# A strand and a helix on an IS110 transposase: how changes to a small binder were predicted to play out

The target is an IS110 family transposase from Bacilli, and the sequence shown may be only one domain of it.

Target sequence: MLYVGIDVAKNKHDVTVIDNTGKMVLNPITITNRKQGFELLHNTLKQLNQNCLIAMEDTGHYALNLLTFLHQNNYQIYTYNPLLIKEFTKSLSLRKTKTDKKDA

Starting binder, a minibinder: SEKKILKFLKKNLKKIKKAGGKIRSSSGFEFEFSSGGEKLSMRELMYLVAAVDAFKKSKSPKFRKQVQKVFKKIQQ

Computed backbone of the complex, before any changes:
């Protein structure tokens, strides 16, 4: 099992791959936020020939194309969505998300 | 391994607790933890995701109970 961390940005994504002992499997890579960059990532992960668990930040539109591509290629993905600081008092009132109830 | 996941969670409990956010799987499973002011590093996020995935998939009652105990502390 490999763990893949993706740091999402507007024009590029930085990718880190570690194994289940926490050891880096390859030097970190940067891919463009375009189909060619997505294909480079996919081919790199295929060559490692192990099951991957992908962790990436959900930054909205910048992540959307990569997320769609990875999903279409049947990767197991977890997204992280940090709480907005300016909405801190509203988050204490526990604003509902649609997924807490519907994911059973 | 499950032993290494538990070691990570216990060692990093304070950092994870101080971080804020929500982790969502592509299947729609969610783990929400308390808001803080600190950011998780990418490595810490990758290990936390590994812990959430292992908890979801594990059939070991002992492992699930141990992880659940740590998750409850993170979510307080």
């Amino acid at each position: 099992m490999l763990y893949v961390g993706i740091d999402v940005a507007k024009n590029k994504h930085d990718v880190t791959v570690i194994d289940n002992t926490g050891k880096m499997v390859l030097n970190p890579i940067t891919i463009t936020n375009r189909k060619q960059g997505f294909e480079l990532l996919h081919n790199t992960l295929k060559q490692l020939n192990q099951n991957c668990l992908i962790a990436m930040e959900d930054t909205g539109h910048y992540a959307l194309n990569l997320l769609t591509f990875l999903h279409q290629n049947n990767y197991q993905i977890y997204t992280y969505n940090p709480l907005l600081i300016k909405e801190f008092t509203k988050s204490l009132s526990l604003r509902k998300t649609k997924t807490d109830k519907k994911d059973a | 391994s499950e032993k290494k996941i538990l070691k990570f969670l216990k060692k990093n409990l304070k950092k994870i607790k101080k971080a804020g956010g929500k982790i969502r799987s592509s299947s729609g499973f969610e783990f929400e933890f308390s808001s803080g002011g600190e950011k998780l590093s990418m490595r810490e996020l990758m290990y936390l995701v590994a812990a959430v995935d292992a908890f979801k998939k594990s059939k070991s009652p002992k492992f699930r109970k141990q992880v659940q105990k740590v998750f409850k502390k993170i979510q307080q």

Nothing here was tested at the bench: the structures are computed, and each change was called better or worse from how a structure prediction model rated the interface.

## Strand 1 and the facing side of helix 2

The first variant carried Arg24Leu, in the binder's first strand. It is predicted to be strongly deleterious, so the starting design remained the best design so far. Arg24 had paired with the target's Thr79 through backbone hydrogen bonds, alongside the target strand that runs from Ile77 to Asn81. With leucine there, the model no longer gave a placement that could be trusted, so no new contacts can be described. Leucine has a backbone too and could in principle make the same bonds, so the listed contacts don't explain the drop. One possible reason is the loss of a long, positively charged side chain in favor of a greasy one.

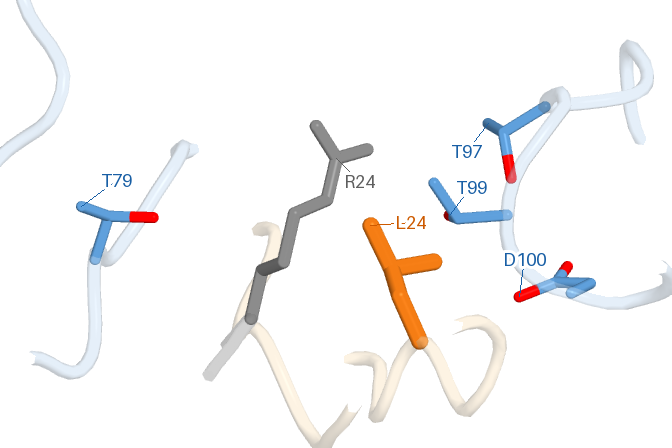
Close-up of Arg24Leu laid onto the earlier design's pose, with the old side chain in gray, the new one in orange and target residues Thr79, Thr97, Thr99 and Asp100 in blue. Each close-up shows one of several predicted models, with close polar atoms joined by dashes; the text follows the consensus of the predictions, so the two can differ.

The next variant combined two swaps, Lys22Leu in strand 1 and Asp53Ile in helix 2. The pair ranked far worse than the best design so far and was dropped. Lys22 had shared a backbone-to-backbone hydrogen bond with the target's Asn81. Asp53 had packed on the target's Leu53 and Tyr78, and its side chain had hydrogen-bonded to Gln76 and Tyr78. The predicted complex became too uncertain to read. Isoleucine cannot make the side-chain hydrogen bonds that aspartate made, which probably hurt, but the swaps were made together and the share of each is unknown.

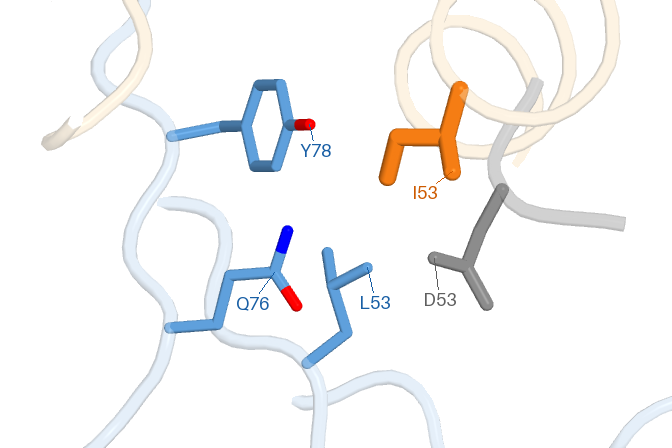
Close-up of Asp53Ile, with target residues Leu53, Gln76 and Tyr78.

## Helix 2 across the target's sheet

Met46Thr changed a residue midway along helix 2. The calculation disfavored it, by a plain margin rather than a large one, and methionine stayed. Met46 had lain across the target's Tyr3, Val4, Gly5, Thr16 and Ile18, a broad and mostly greasy patch. The variant's interface could not be placed with confidence. Threonine is shorter and more polar, so it likely offered too little greasy surface to cover that patch.

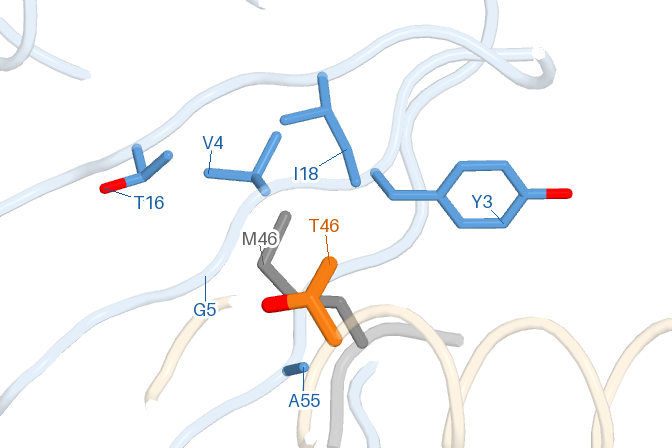
Close-up of Met46Thr, with target residues Tyr3, Val4, Gly5, Thr16, Ile18 and Ala55.

Another double variant followed, with Ala50Leu and Lys57Phe, both in helix 2. Together they are predicted to be highly deleterious, and neither was kept. Ala50 had packed on the target's Tyr3, while the side chain of Lys57 had hydrogen-bonded to the target's Gln76. Once both were changed, the model lost its grip on how the two proteins meet. Leucine may have been too bulky beside Tyr3, and phenylalanine cannot replace lysine's hydrogen bond, but this variant cannot say which mattered more.

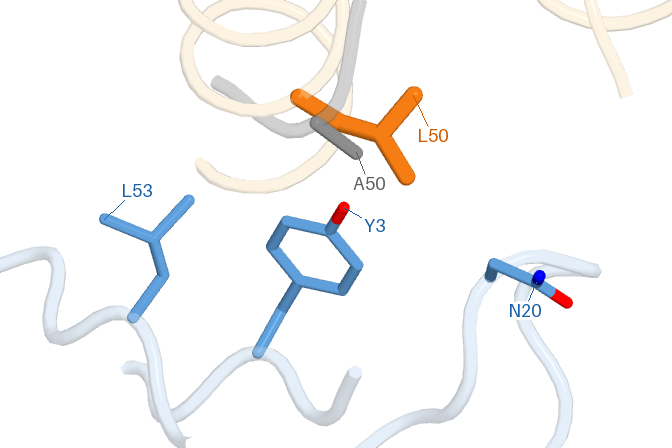
Close-up of Ala50Leu, with target residues Tyr3, Asn20 and Leu53.

## Strand 1 against the target's tyrosines

Ile23Ala shortened a side chain in strand 1. The variant ranked far worse, and isoleucine was retained. Ile23 had packed on the target's Tyr78 and Tyr80, two large aromatic residues. No dependable arrangement came back for the alanine version. Alanine has much less greasy surface to set against those rings, which is a likely reason for the fall.

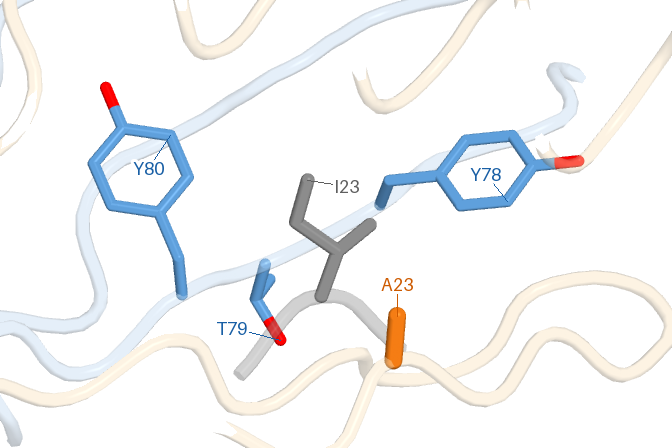
Close-up of Ile23Ala, with target residues Tyr78, Thr79 and Tyr80.

## Outlying positions on helix 2

Tyr47Ser replaced an aromatic residue in helix 2 with a small polar one. It is predicted to be neutral, and with nothing gained, the best design so far kept its tyrosine. Tyr47 had packed on the target's Ile18; serine made no lasting contact with the target. The binder also settled slightly differently, and the neighboring Met46 no longer touched Thr16. That so little changed in the ranking suggests that the tyrosine's contact with Ile18 contributed little.

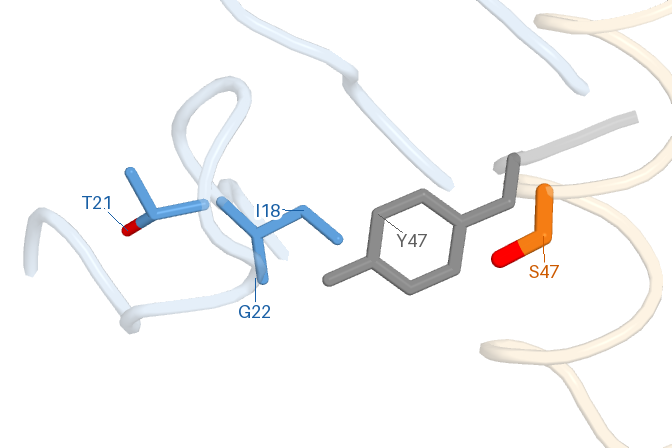
Close-up of Tyr47Ser, with target residues Ile18, Thr21 and Gly22.

Lys57Glu reversed the charge at a helix 2 position already altered once, in company with Ala50Leu. On its own, this swap left the ranking about where it was, and lysine was carried on. The hydrogen bond from Lys57 to the target's Gln76 disappeared, and glutamate found no steady partner. The bond therefore seems to be dispensable in the model's view. That does not clear phenylalanine of blame in the earlier pair, since a bulky aromatic is a different change from a charged residue.

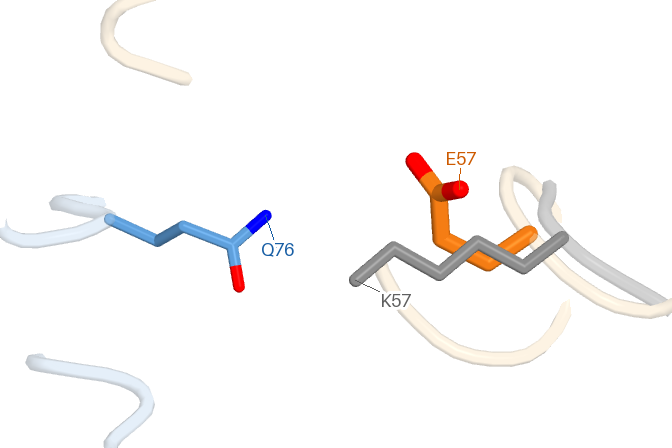
Close-up of Lys57Glu, with target residue Gln76.

## Helix 1

Lys15Arg exchanged one positively charged residue for another in helix 1. The calculation favored it, and the variant became the best design so far, with Arg15 carried forward. Neither lysine nor arginine at this position had a steady contact with the target. The binder's pose shifted, though, and new contacts appeared elsewhere: Lys39 formed a salt bridge with the target's Glu57 and packed on Pro82, and the backbone of Leu40 hydrogen-bonded to Tyr80. These fit a better interface, but the contacts do not show how a change at residue 15 would bring them about.

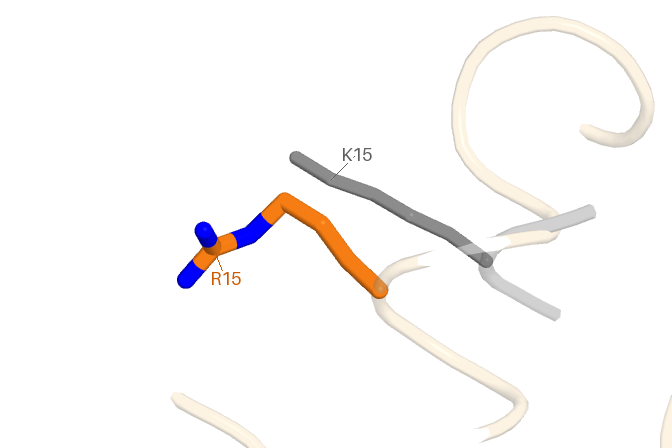
Close-up of Lys15Arg, with no target residue close enough to be drawn.

## The ends of strand 1 and the middle of helix 2

Ser26Ile placed a branched, greasy side chain in the loop just after strand 1. The variant ranked far worse, and serine stayed. Ser26 had continued the strand pairing through a backbone-to-backbone hydrogen bond with the target's Ile77. With isoleucine, the modelled complex was no longer reliable. The bond itself does not depend on the side chain, so the contacts alone are silent on the cause; the greater bulk and lost polarity of isoleucine are plausible ones.

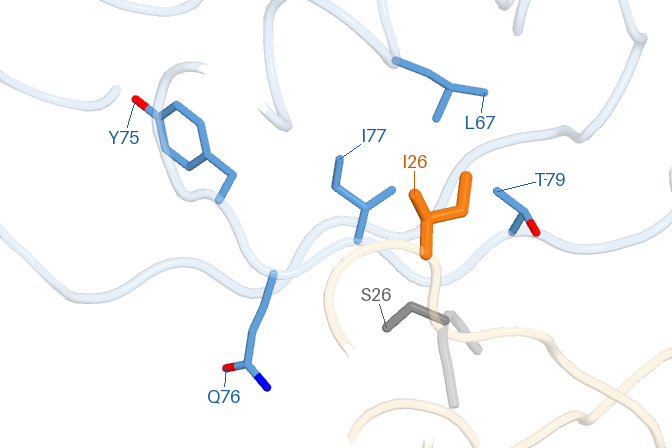
Close-up of Ser26Ile, with target residues Leu67, Tyr75, Gln76, Ile77 and Thr79.

Val49Tyr put a large aromatic in the middle of helix 2. It was heavily disfavored by the calculation and went no further. Val49 had packed on the target's Leu53, Ala55 and Tyr78, and the model offered no convincing way to seat tyrosine among them. Size is the likely problem: a compact residue already filled the space between helix and target, and tyrosine is much larger.

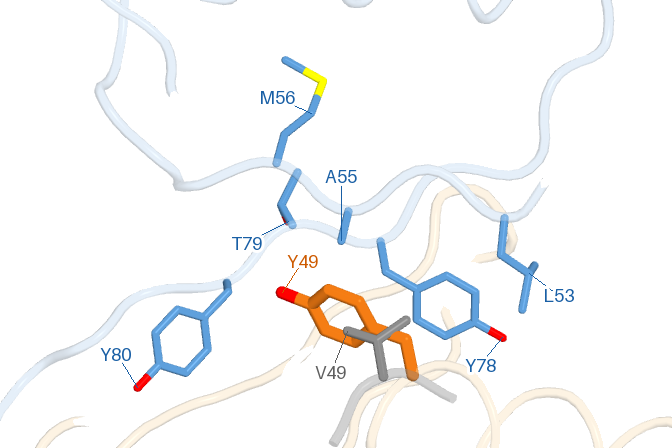
Close-up of Val49Tyr, with target residues Leu53, Ala55, Met56, Tyr78, Thr79 and Tyr80.

Gly20Met changed the loop leading into strand 1. This variant, too, is predicted to be strongly deleterious, and glycine was kept. The backbone of Gly20 had hydrogen-bonded to the target's Tyr80; after the swap, no firm interface was predicted. Methionine still has a backbone to offer, so the likelier trouble is its long side chain, where glycine has none.

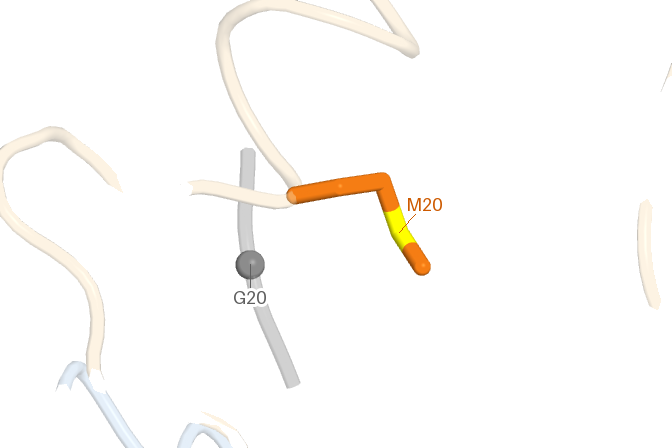
Close-up of Gly20Met laid onto the earlier design's pose, with no target residue close enough to be drawn.

## The start of helix 2 and the patch beneath Met46

Leu40Met and Leu45Asn were introduced together, the first in the loop before helix 2 and the second within the helix. The pair ranked far worse and was set aside. Leu40 had packed on the target's Tyr80 and hydrogen-bonded to it through its backbone, while Leu45 had packed on Ala55 and Tyr80. The new version had no pose worth interpreting. Asparagine is polar where leucine was greasy, which may have weakened the packing, though the effect cannot be assigned to one swap.

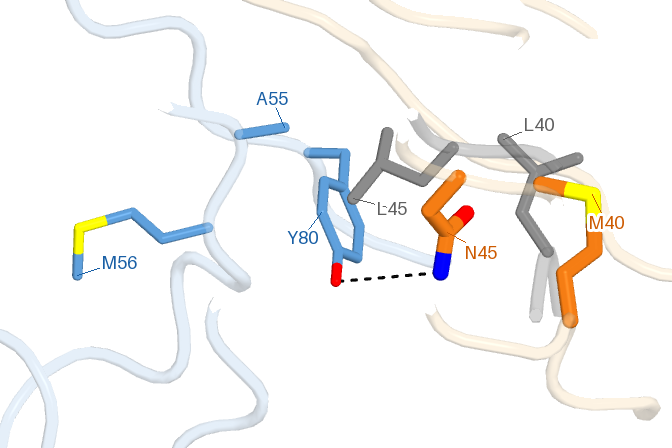
Close-up of Leu40Met and Leu45Asn, with target residues Ala55, Met56 and Tyr80.

The same two positions were then changed to Leu40Phe and Leu45Ile. This combination also fell far behind the best design so far, which kept both leucines. The same contacts with Ala55 and Tyr80 were at stake, and again the prediction was too unsure to show what replaced them. Both new residues are greasy, so greasiness alone was evidently not enough; shape or size may matter here, but which residue did the harm remains open.

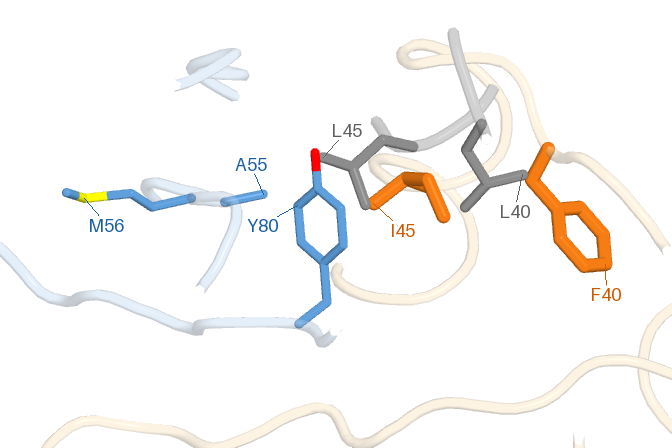
Close-up of Leu40Phe and Leu45Ile, with target residues Ala55, Met56 and Tyr80.

Met46Tyr returned to the middle of helix 2, this time with a larger residue. It ranked far worse, and methionine was retained again. Here the new contacts could be read. Tyrosine packed on the target's Tyr3 and Ile18, and its side chain hydrogen-bonded to the backbone of Asp19, but the contacts with Val4 and Gly5 were gone. The pose shifted as well: a backbone hydrogen bond from Arg24 to Thr79 was lost, as were the packing of Met42 on Asp7 and of Val49 on Ala55. A plausible reading is that the bulky, rigid ring displaced the helix, and one added hydrogen bond did not make up for it.

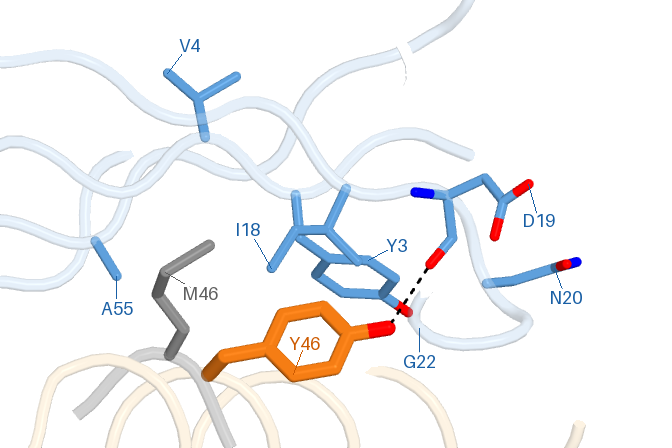
Close-up of Met46Tyr, with target residues Tyr3, Val4, Ile18, Asp19, Asn20, Gly22 and Ala55.

## The loop before strand 1 and the later turns of helix 2

Gly20Ser and Lys56Gln came as a pair, one in the loop before strand 1 and the other in helix 2. Together they are predicted to be beneficial, and both were carried forward in a new best design so far. The contacts at the two sites held: residue 20 kept its backbone hydrogen bond to the target's Tyr80, and residue 56 kept its side-chain hydrogen bond to Tyr78. Elsewhere, Phe8 now packed on the target's Thr21 and Arg43 on Ile18. Serine is small and glutamine can still hydrogen-bond, which may be why both were accommodated, but the gain belongs to the pair.

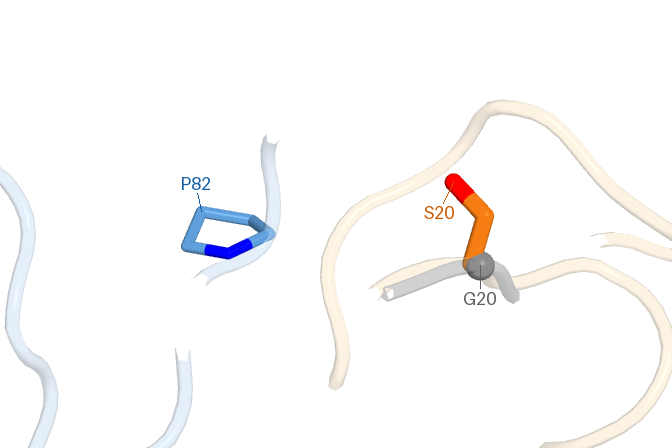
Close-up of Gly20Ser, with target residue Pro82.

Val52Leu lengthened a greasy side chain in helix 2. The variant ranked better, and Leu52 joined the best design so far. Oddly, the direct contact thinned: valine had packed on the target's Tyr78, whereas leucine only grazed it. The contacts therefore do not explain the improvement. Leucine does preserve the greasy character of the position.

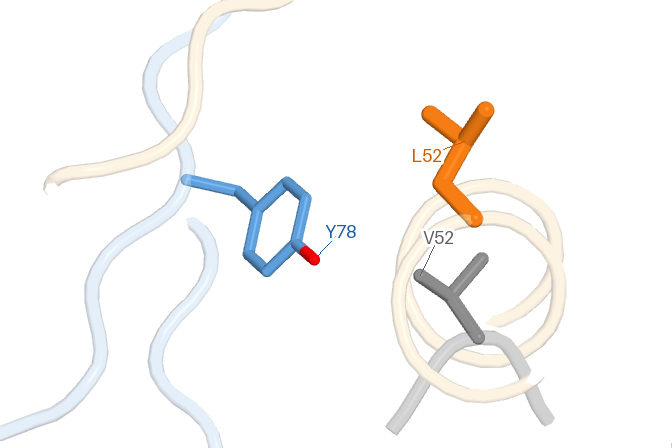
Close-up of Val52Leu, with target residue Tyr78.

## Strand 2

Phe29Arg swapped an aromatic residue for a positively charged one in strand 2. It is predicted to be deleterious, by a plain margin, and phenylalanine stayed. Neither residue had a steady contact with the target, so the interface gives no direct reason. Replacing a greasy side chain with a charged one may have disturbed the binder itself, but that is only a guess.

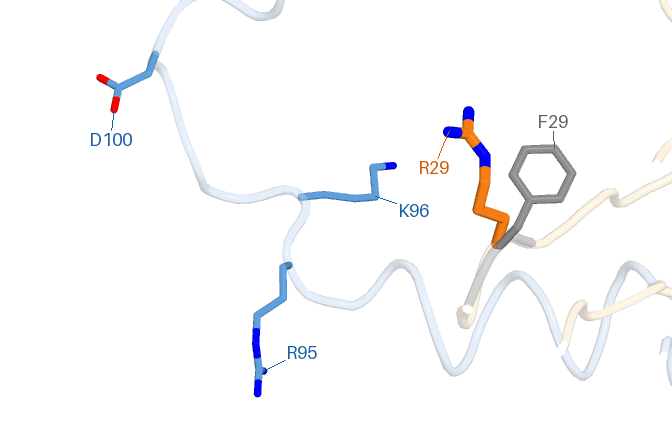
Close-up of Phe29Arg, with target residues Arg95, Lys96 and Asp100.

## The whole interface

The overall best was the variant that added Val52Leu. It carries Lys15Arg, Gly20Ser, Lys56Gln and Val52Leu, and ranked far better than the starting design, with a confidently predicted interface.

Final binder: SEKKILKFLKKNLKRIKKASGKIRSSSGFEFEFSSGGEKLSMRELMYLVAALDAFQKSKSPKFRKQVQKVFKKIQQ

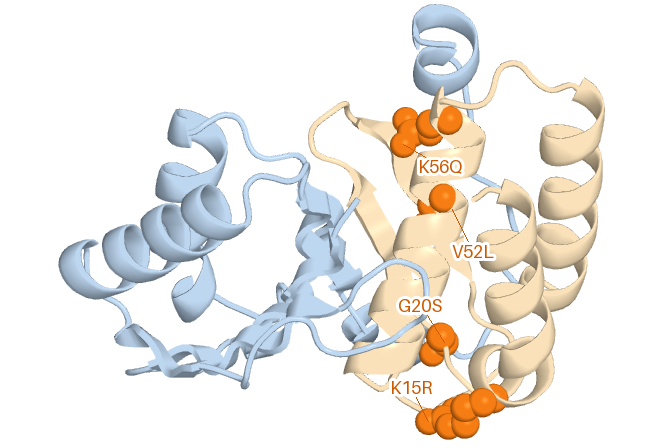
The whole final complex, with the target in pale blue, the binder in pale orange and the side chains that differ from the start as orange spheres.

## What this target wants from a binder

The predictions favor a strand laid along the target's Ile77 to Asn81, with a helix packed across the neighboring sheet. In the strand, Lys22, Arg24 and Ser26 pair through their backbones with Asn81, Thr79 and Ile77. Their side chains should not be treated as free choices: leucine at 24 and isoleucine at 26 were both strongly disfavored. Leucine at 22 was tried only alongside a change at Asp53, so its own effect is unknown. Between them, position 23 favors a greasy side chain larger than alanine, to cover Tyr78 and Tyr80. Just before the strand, position 20 favors a small residue: methionine fared badly, while serine was accepted as part of a beneficial pair.

On the helix, Met46 is best left alone. It spans Tyr3, Val4, Gly5 and Ile18, and both a shorter polar residue and a bulky aromatic ranked worse. Position 49 favors something compact like valine against Leu53, Ala55 and Tyr78, and not tyrosine. Position 52 favored leucine over valine, for reasons the contacts do not reveal.

Some advice must stay tentative. Keeping Leu40 and Leu45 near Tyr80, Ala50 beside Tyr3, and Asp53 near Gln76 and Tyr78 is the cautious choice, but these were changed only in pairs that failed together. By contrast, Tyr47 and Lys57 look like places with some freedom, since serine at the first and glutamate at the second were neutral.

Finally, residues away from the interface still count. Arginine at 15 helped and arginine at 29 hurt, though neither touched the target steadily. What the predictions favor is to protect the strand pairing and the close-fitting greasy face of the helix, avoid bulk where the fit is tight, and look for gains in modest swaps that keep a residue's general character.